The site to be covered is mostly the face of a β-sheet, where small side chains and exposed backbone lie between scattered charges. A binder has to bury this shallow surface while finding partners for its polar groups. The target is a coenzyme Q-binding protein COQ10 START domain-containing protein from Actinomycetota, possibly a single domain of it.

Target sequence: MGAAAHYIEVDAPPQACYDWWRSLRKLPQIMSDVKSVEPKDGADHRTVWTVSGPAGTSLTWEADIVEDAAPQKIAWATVDSADPDVKNAGVVRFDDKGNGRTGVEISLTYDPPAGKLGEAVASLFADPQKKVERAAYEFKTVIEAR

Starting design, an 81-residue minibinder: DSDFSEGEFARRFVAAFDASMKAMEAAQKKDPNILESDSAVKRIVRKVAKKHGLSSDAAEDLIFELRFFRYKLLRRARAAQ

Structure prediction before any mutation:
């Protein structure tokens, strides 16, 4: 089990950052391992994540938005009652820097599966800090081009 | 200006996460039921977060993100009884 985090300033106001993040459906644009994030049963509180797995396969899990403090914070976690093989949680915060700028704090935690499944998906959890840093820079590129 | 450089936030948060896992394990060894208490977990993690220079907001995020580790330790304690 581990954590990764990154801070970056973007030239966009907190509301624009929040609106981009809120559905989580755009995360494939900034996280290459994430194939899709879609609402379950039409609700946007619970999402189904599809992520790259071994040998061209996919892993899926469900996550809920657990806290939504617009426009400052979004927090999500895998649904524990579903007993997912991959457990993760994340927080993104949008700190108003004034002048149309935002400080973005991203933090993620993950608990990789054990055994053969864990060995098969080891690349998904390799160098998580580099993956979060890259996601933050990709987000900066996207939101500043809006 | 930010209070953190991009690298400083990452280092502080990750170090506090790792230190919090150790502190929660140590507390459970002394009192097997301590992690059942939300207030005890919050107190443990907030103390670690403060020592690592995290803001109050980052400390609350850390408490939230330690949820699966907390549940893992509780399951271990219950199975050993």
């Amino acid at each position: 089990m581990g954590a990764a985090a990154h801070y970056i300033e973007v030239d966009a106001p907190p509301q624009a950052c929040y609106d981009w993040w809120r559905s989580l459906r755009k995360l494939p644009q900034i996280m290459s391992d994430v194939k899709s994030v879609e609402p379950k049963d039409g609700a946007d509180h619970r999402t189904v994540w599809t992520v790259s797995g071994p040998a061209g396969t996919s892993l899926t899990w469900e996550a809920d938005i657990v806290e939504d403090a617009a426009p400052q914070k979004i927090a999500w976690a895998t649904v524990d009652s579903a007993d997912p093989d991959v457990k993760n949680a994340g927080v993104v915060r949008f700190d108003d820097k004034g002048n149309g700028r935002t400080g973005v704090e991203i933090s993620l935690t993950y608990d990789p599966p054990a055994g053969k499944l864990g060995e098969a998906v080891a690349s998904l959890f390799a160098d998580p800090q580099k993956k979060v840093e890259r996601a933050a820079y990709e987000f900066k590129t996207v939101i500043e081009a809006r | 200006d930010s209070d953190f450089s991009e690298g400083e936030f990452a280092r502080r948060f990750v170090a506090a996460f790792d230190a919090s896992m150790k502190a929660m394990e140590a507390a459970q060894k002394k009192d097997p039921n301590i992690l059942e208490s939300d207030s005890a977990v919050k107190r443990i993690v907030r103390k670690v977060a403060k020592k690592h220079g995290l803001s109050s907001d980052a400390a609350e995020d850390l408490i939230f993100e330690l949820r699966f580790f907390r549940y893992k330790l509780l399951r271990r304690a219950r199975a050993a009884q």

All structures and outcomes here are computed predictions, and none comes from an experiment.

The starting binder lays F9, F13, V14 and F17 of helix 1 along the target's N-terminal stretch and the neighbouring strand. Helix 3 crosses the sheet with acidic D57, D61 and E65 and aromatic F64 and F68. Each candidate makes one or more swaps in the template, the best design so far. Target residues are always labelled as such, and all others are the binder's.

## Candidate 1: F13→I

With F13→I, the modelled interface deteriorates sharply. In the template, this helix 1 ring rests on target A5 and S107, whereas the variant cannot be placed reliably. A shorter, β-branched side chain probably fails to reach across such small residues.

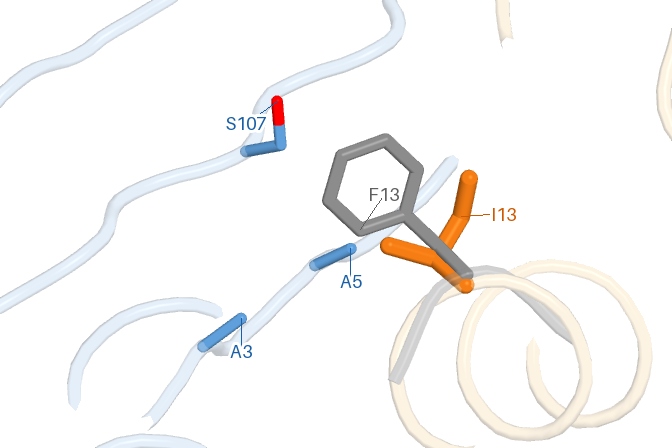
F13→I, with the old side chain in gray, the new one in orange and target A3, A5 and S107 in blue. Only one of the repeated predictions is pictured each time, with dashes for its possible hydrogen bonds; the text goes by what most predictions agree on, which may be fewer bonds.

## Candidate 2: A10→I

A10→I makes the modelled interface much worse. The helix 1 alanine only grazes target A5 and Q129, and isoleucine leaves no dependable docking. The likely reason is that there is too little room here for a bulky side chain.

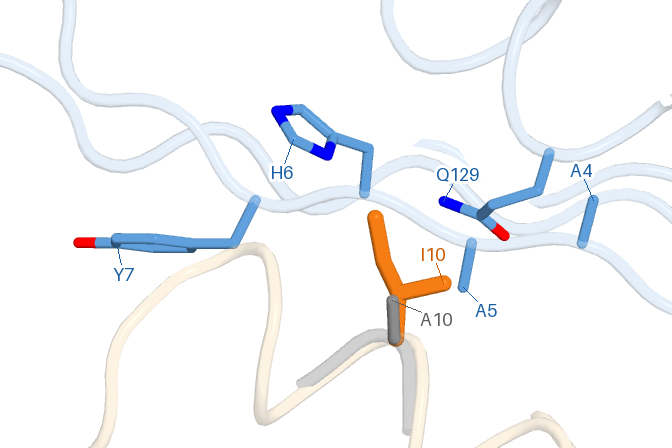
A10→I, laid onto the earlier design's pose, near target A5, H6, Y7 and Q129.

## Candidate 3: E6→F/F9→Y

The pair E6→F/F9→Y brings a large deterioration in the model. Loop residue E6 ordinarily lies against target Y7 and I8 and hydrogen-bonds to target Y137, while F9 covers target A5, H6, Y7 and E105. The variant has no trustworthy placement, so removing the acid and adding a hydroxyl cannot be told apart as causes.

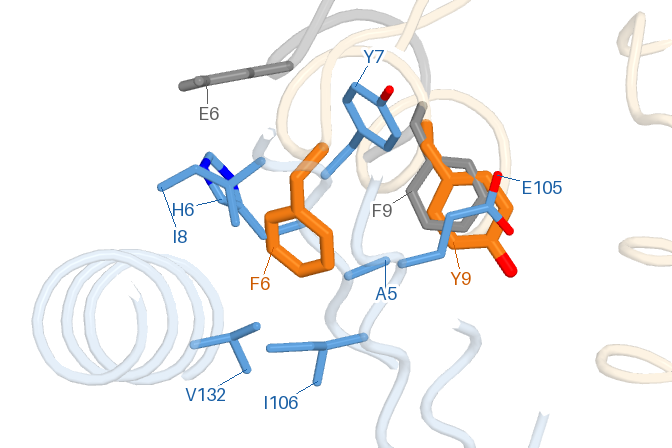
E6→F/F9→Y, overlaid on the earlier design's pose, with target A5, H6, Y7, I8 and E105.

## Candidate 4: F4→I/E6→Q

After F4→I/E6→Q, the modelled interface deteriorates severely. F4, in the loop before helix 1, only brushes target Y7 and E105, and glutamine keeps the shape of E6 without its charge. Mild as these swaps look, the complex becomes uncertain, and the contacts do not show which is responsible.

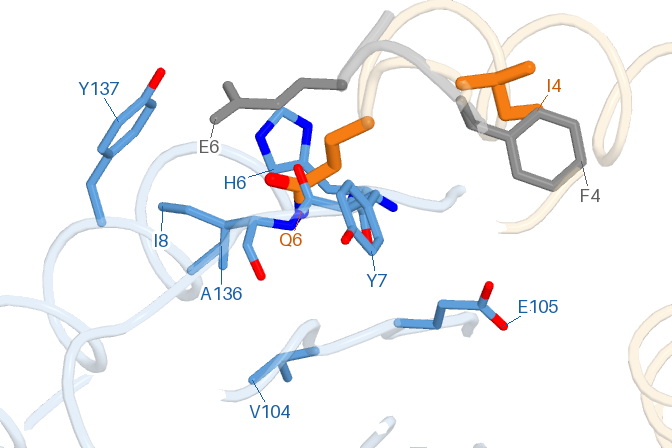
F4→I/E6→Q, superposed on the earlier design's pose, beside target Y7, I8, E105 and Y137.

## Candidate 5: E6→L

On its own, E6→L worsens the modelled interface. Leucine still meets target Y7 but gives up the contact with target I8 and the hydrogen bond to target Y137. This edge of the site seems to suit a side chain that can accept a hydrogen bond.

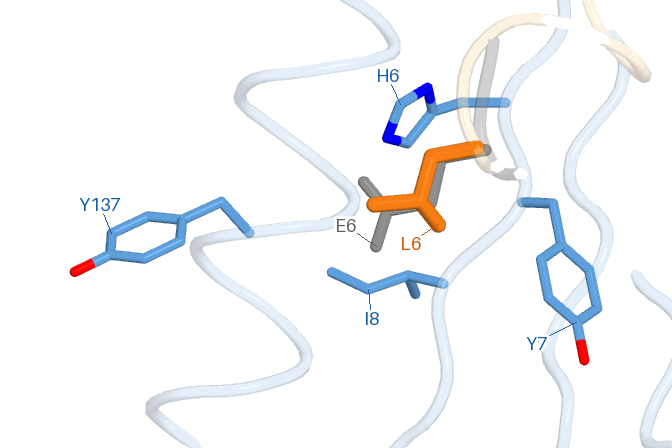
E6→L beside target H6, Y7, I8 and Y137.

## Candidate 6: F13→W

F13→W improves the modelled interface, and this candidate becomes the template. Tryptophan keeps the contacts with target A5 and S107 and extends to target A3 and T109. Elsewhere, M21 now meets target M1, and E65 meets target G90. A broad, flat ring plausibly fills the space above these short side chains, which also fits the poor showing of isoleucine.

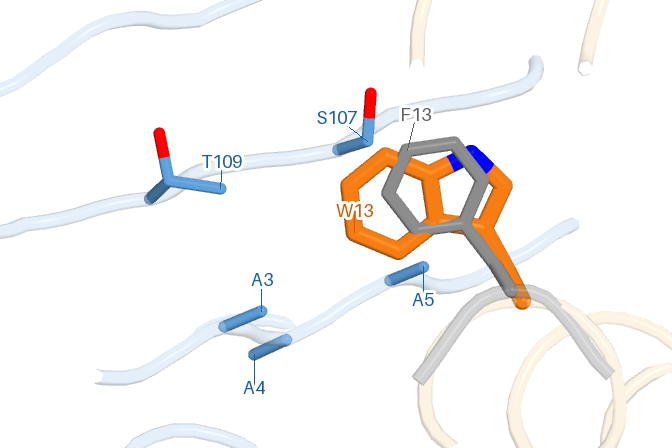
F13→W with target A3, A5, S107 and T109.

## Candidate 7: D61→E

The modelled interface deteriorates steeply with D61→E. From helix 3, the aspartate forms salt bridges with target K73 and R93 and sits against target V91, close to the like charge of target E105. Glutamate yields no reliable complex. Since the charge is unchanged, the extra methylene probably pushes the carboxylate out of a narrow favourable spot.

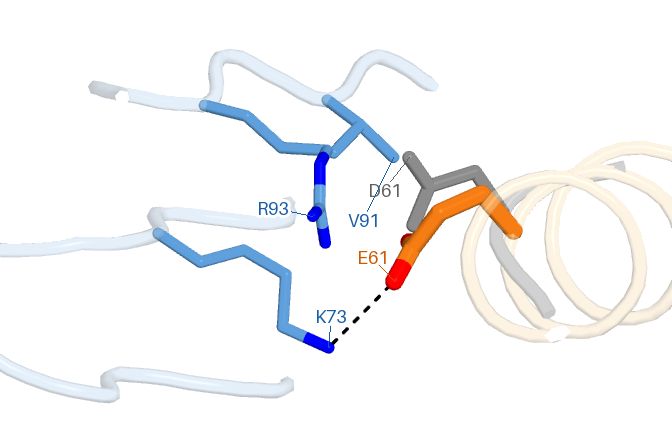
D61→E among target K73, V91 and R93.

## Candidate 8: D1→N/E6→M/F9→Y

D1→N/E6→M/F9→Y leaves the modelled interface far poorer. Position 1 has no lasting contact either way, and tyrosine touches the same residues as F9. Methionine stays against target H6, Y7 and I8 but lacks the hydrogen bond that E6 makes to target H6 in this template. That loss may matter, as may a tyrosine hydroxyl with no partner.

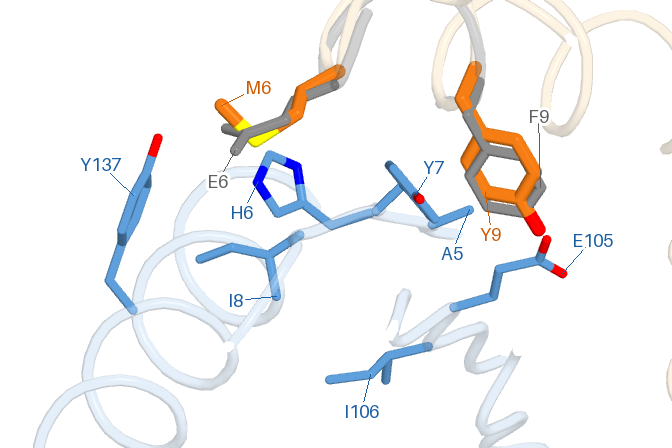
E6→M/F9→Y with target A5, H6, Y7, I8 and E105.

## Candidate 9: W13→F/F68→R/Y71→E

A large deterioration follows W13→F/F68→R/Y71→E, and the model finds no convincing arrangement. In the template, F68 lies on target K87 and N88, and Y71 skims target D80. The starting design docks with phenylalanine at 13, so suspicion falls on the new charges, each near a like charge on the target, though neither is tested alone.

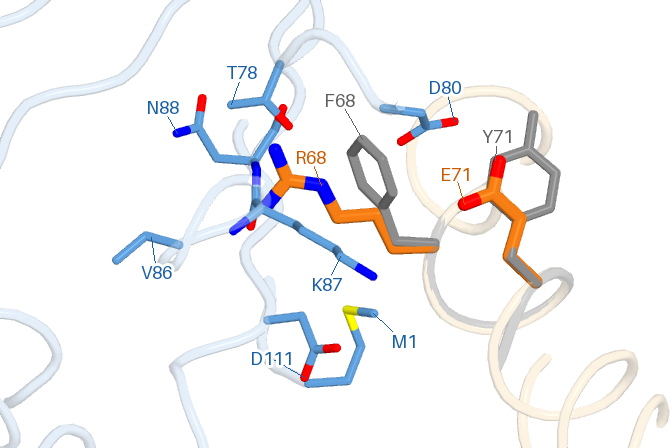
F68→R/Y71→E, laid onto the earlier design's pose, near target D80, K87 and N88.

## Candidate 10: A10→G/F64→V

With A10→G/F64→V, the modelled interface improves greatly, and both swaps enter the template. Glycine just grazes target A5. Where F64 spans target V66, A75, W76, A89 and V91, valine reaches only the last of these.

Meanwhile, E65 gains hydrogen bonds to target T109 and the backbone of target V91, and F68 picks up target T78. E6 loses its bond to target H6, and W13 leaves target A3. Smaller side chains may let the helices settle differently on the sheet, but neither swap can take the credit alone.

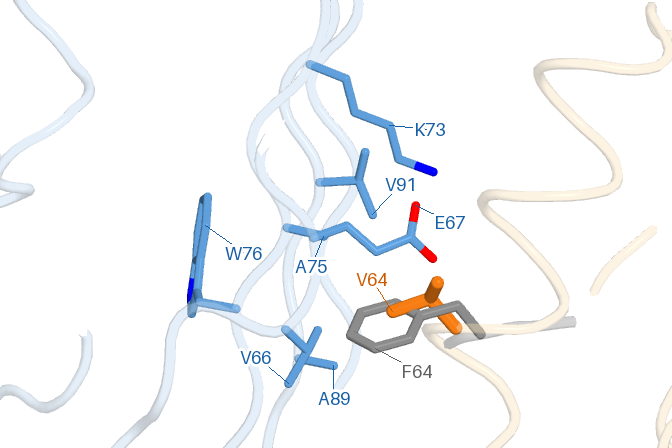
F64→V with target V66, A75, W76, A89 and V91.

## Candidate 11: W13→F/V64→F/E65→G

W13→F/V64→F/E65→G improves the modelled interface and is carried forward, along with G10. The restored F64 covers target V66, A75, W76, A77, A89 and V91, and F13 lies on target A3, A5 and S107. Glycine at 65 sheds the glutamate's packing and side-chain hydrogen bonds, keeping a backbone bond to target T109.

F17 gains target G2 and F68 trades target A77 for A89, while E6 and V14 slip off target Y7 and A4, respectively. One reading is that glycines at 10 and 65 let the surrounding rings sit well on the sheet.

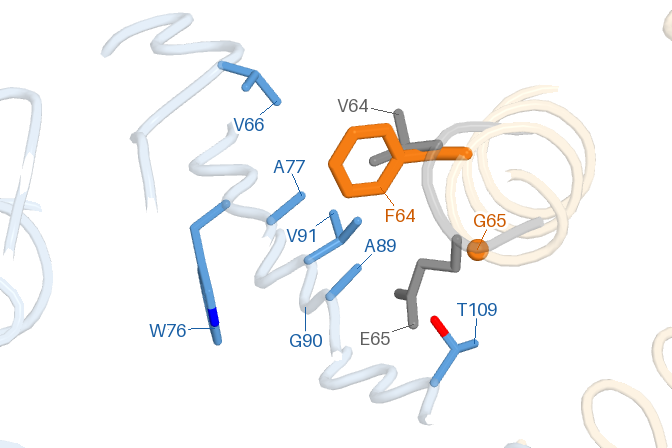
V64→F/E65→G with target V66, W76, A77, A89, V91 and T109.

## Candidate 12: E60→D/D61→E/F68→Y

Under E60→D/D61→E/F68→Y, the modelled interface deteriorates heavily. Position 60 loses a faint touch on target R93. E61 keeps the salt bridge to target R93 but not to target K73, and D57 loses its backbone hydrogen bond to target R93. Y68 leaves target A89 and adds hydrogen bonds to target T78 and N88, without rescuing the design. D61→E is the likeliest cause, given its effect alone.

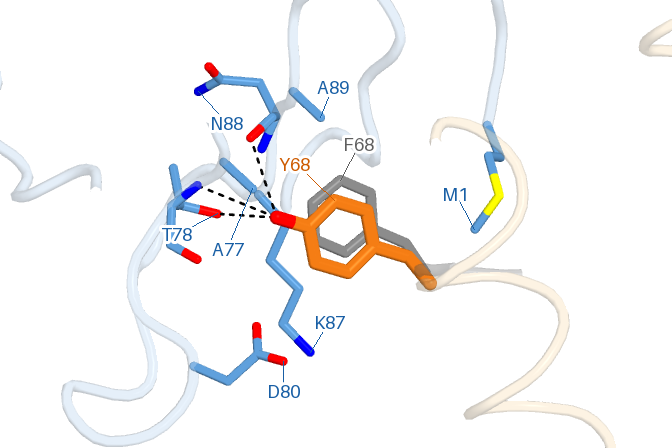
F68→Y beside target T78, K87, N88 and A89.

## Candidate 13: D1→M

D1→M leaves the modelled interface essentially unchanged, so the template stays. The aspartate has only a glancing contact with target Y7, and methionine has none that persists. The binder's first residue appears to contribute little.

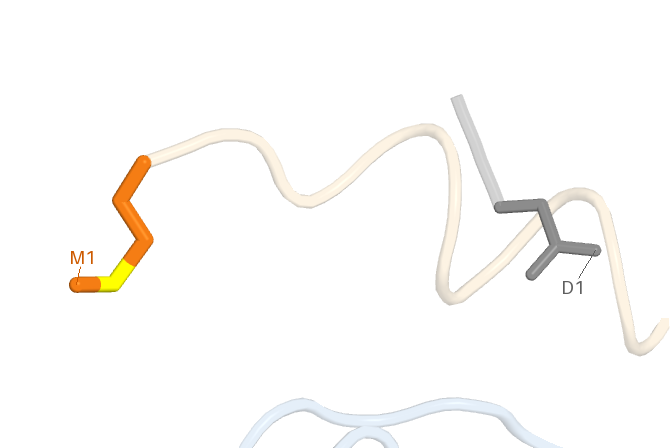
D1→M, with the old binder laid onto the new pose and no target residue near enough to draw.

## Candidate 14: R67→D

The modelled interface holds steady with R67→D, which is not adopted. The helix 3 arginine leans on target A77, while aspartate makes no stable contact, and E6 regains target Y7. Tolerance of a charge reversal suggests that position 67 is peripheral.

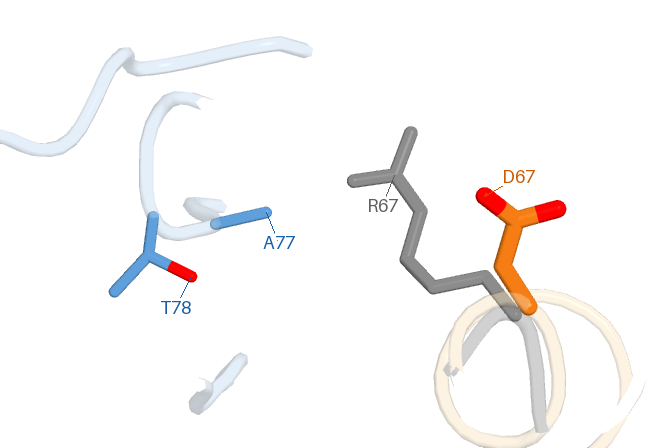
R67→D near target A77 and T78.

## Candidate 15: A59→G/F64→P/Y71→E

A59→G/F64→P/Y71→E causes a major deterioration of the modelled interface. Position 59 stays clear of the target, and 71 still only skims target D80. Proline keeps just target V91 from the patch under F64. The G65 bond to target T109 also goes, as does packing by D61 and R67. Valine makes equally limited contact in an improved design, so disruption of helix 3 by proline, perhaps aided by the new glycine, is a plausible explanation.

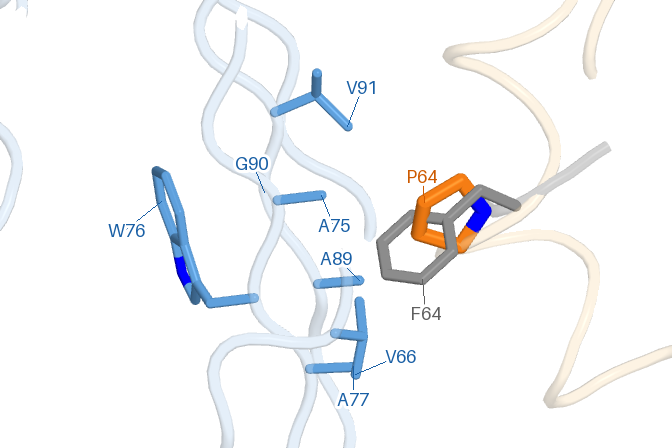
F64→P with target V66, A75, W76, A77, A89 and V91.

## Candidate 16: E6→R/F13→I/D61→N

With E6→R/F13→I/D61→N, the modelled interface is far worse. Arginine loses the backbone hydrogen bond from position 6 to target H6, and isoleucine retains only target A5. Neutral asparagine touches target V91 but cannot form the salt bridges to target K73 and R93, and the D57 backbone bond to target R93 disappears too. Any of these losses could contribute.

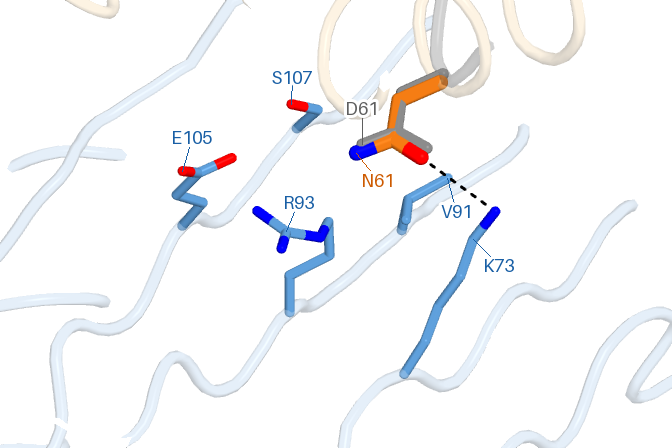
D61→N among target K73, V91, R93 and E105.

## Candidate 17: E6→D/F17→E/D57→L

The modelled interface deteriorates after E6→D/F17→E/D57→L. D6 loses hold of target H6. E17 keeps target G2 and A3 but not target M1 and T109, which the ring also covers. L57 still touches target R93, without the salt bridge or backbone hydrogen bond. Every swap removes something, so the cost may be shared.

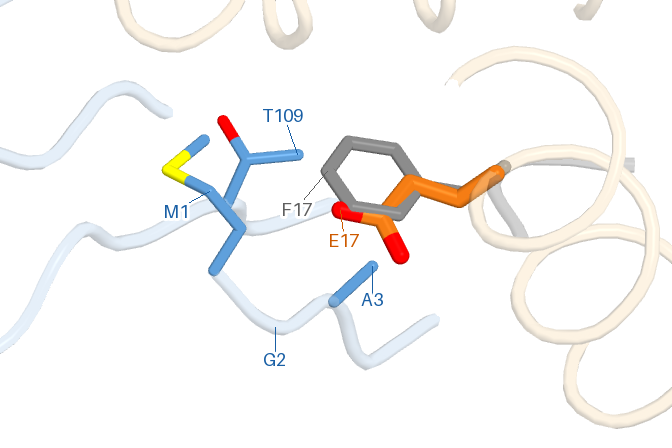
F17→E beside target M1, G2, A3 and T109.

## Candidate 18: F69→S

F69→S makes no appreciable difference to the modelled interface, and the template keeps phenylalanine. Both side chains reach from helix 3 to target M1, so this contact at the target's terminus does not seem to need a ring.

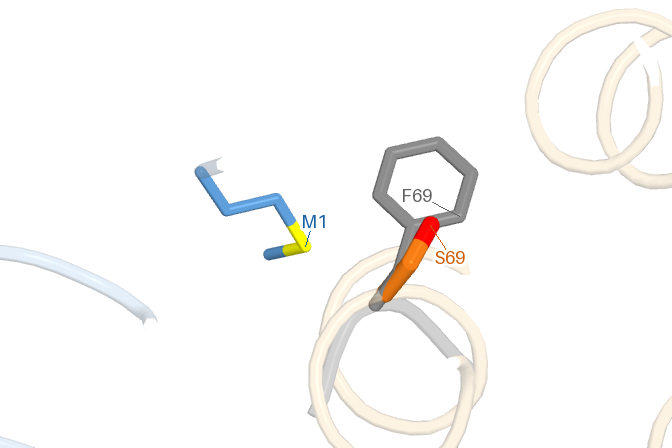
F69→S next to target M1.

## Candidate 19: E36→K/K42→R/S56→K

After E36→K/K42→R/S56→K, the modelled interface is about level with the template, which is retained. The positions lie in a loop, helix 2 and helix 3, respectively, and none engages the target before or after. Added positive charge appears to be tolerated there.

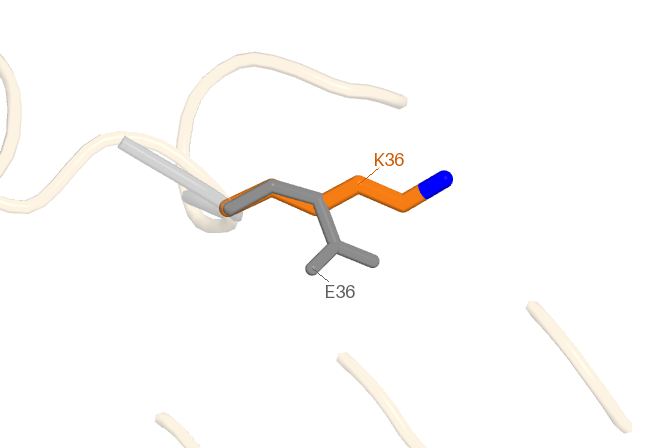
E36→K, with no target residue close enough to be shown.

## The resulting design

The best design overall is candidate 11. It differs from the start only by A10→G/E65→G, and its modelled interface is far better and confidently predicted.

Final sequence: DSDFSEGEFGRRFVAAFDASMKAMEAAQKKDPNILESDSAVKRIVRKVAKKHGLSSDAAEDLIFGLRFFRYKLLRRARAAQ

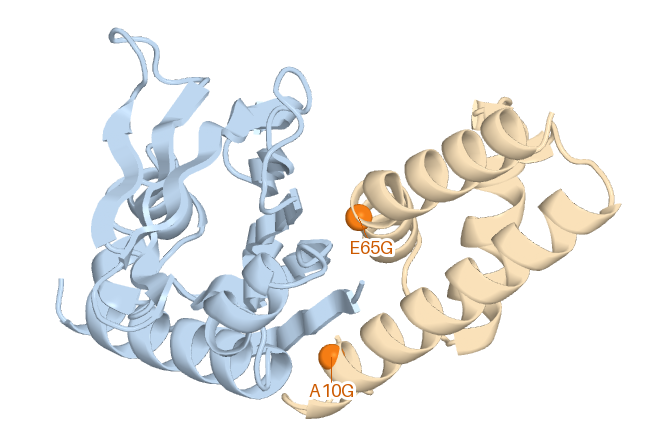
The whole final complex, with the target in pale blue, the binder in pale orange and the side chains that differ from the start as orange spheres.

The predictions favor flat aromatic side chains laid over the sheet, with very small residues among them. F9, F13 and F17 carry helix 1, and position 13 does well with phenylalanine or tryptophan. On helix 3, F64 covers the patch around target W76 and V91, although valine serves in one combination, and F68 lies over target K87 to A89. Glycine is favored at 10 and 65, with the caveat that each arrives alongside other swaps.

Among polar contacts, the models prefer aspartate at 61, paired with target K73 and R93 and supported by D57, and glutamate at 6. They argue against bulk at 10, isoleucine at 13, leucine at 6 and a longer acid at 61. Combined swaps also cast doubt on tyrosine at 9, proline at 64 and charges at 17 or 68. Positions 1, 36, 42, 56, 67 and 69 accept the swaps tried with little predicted effect on binding.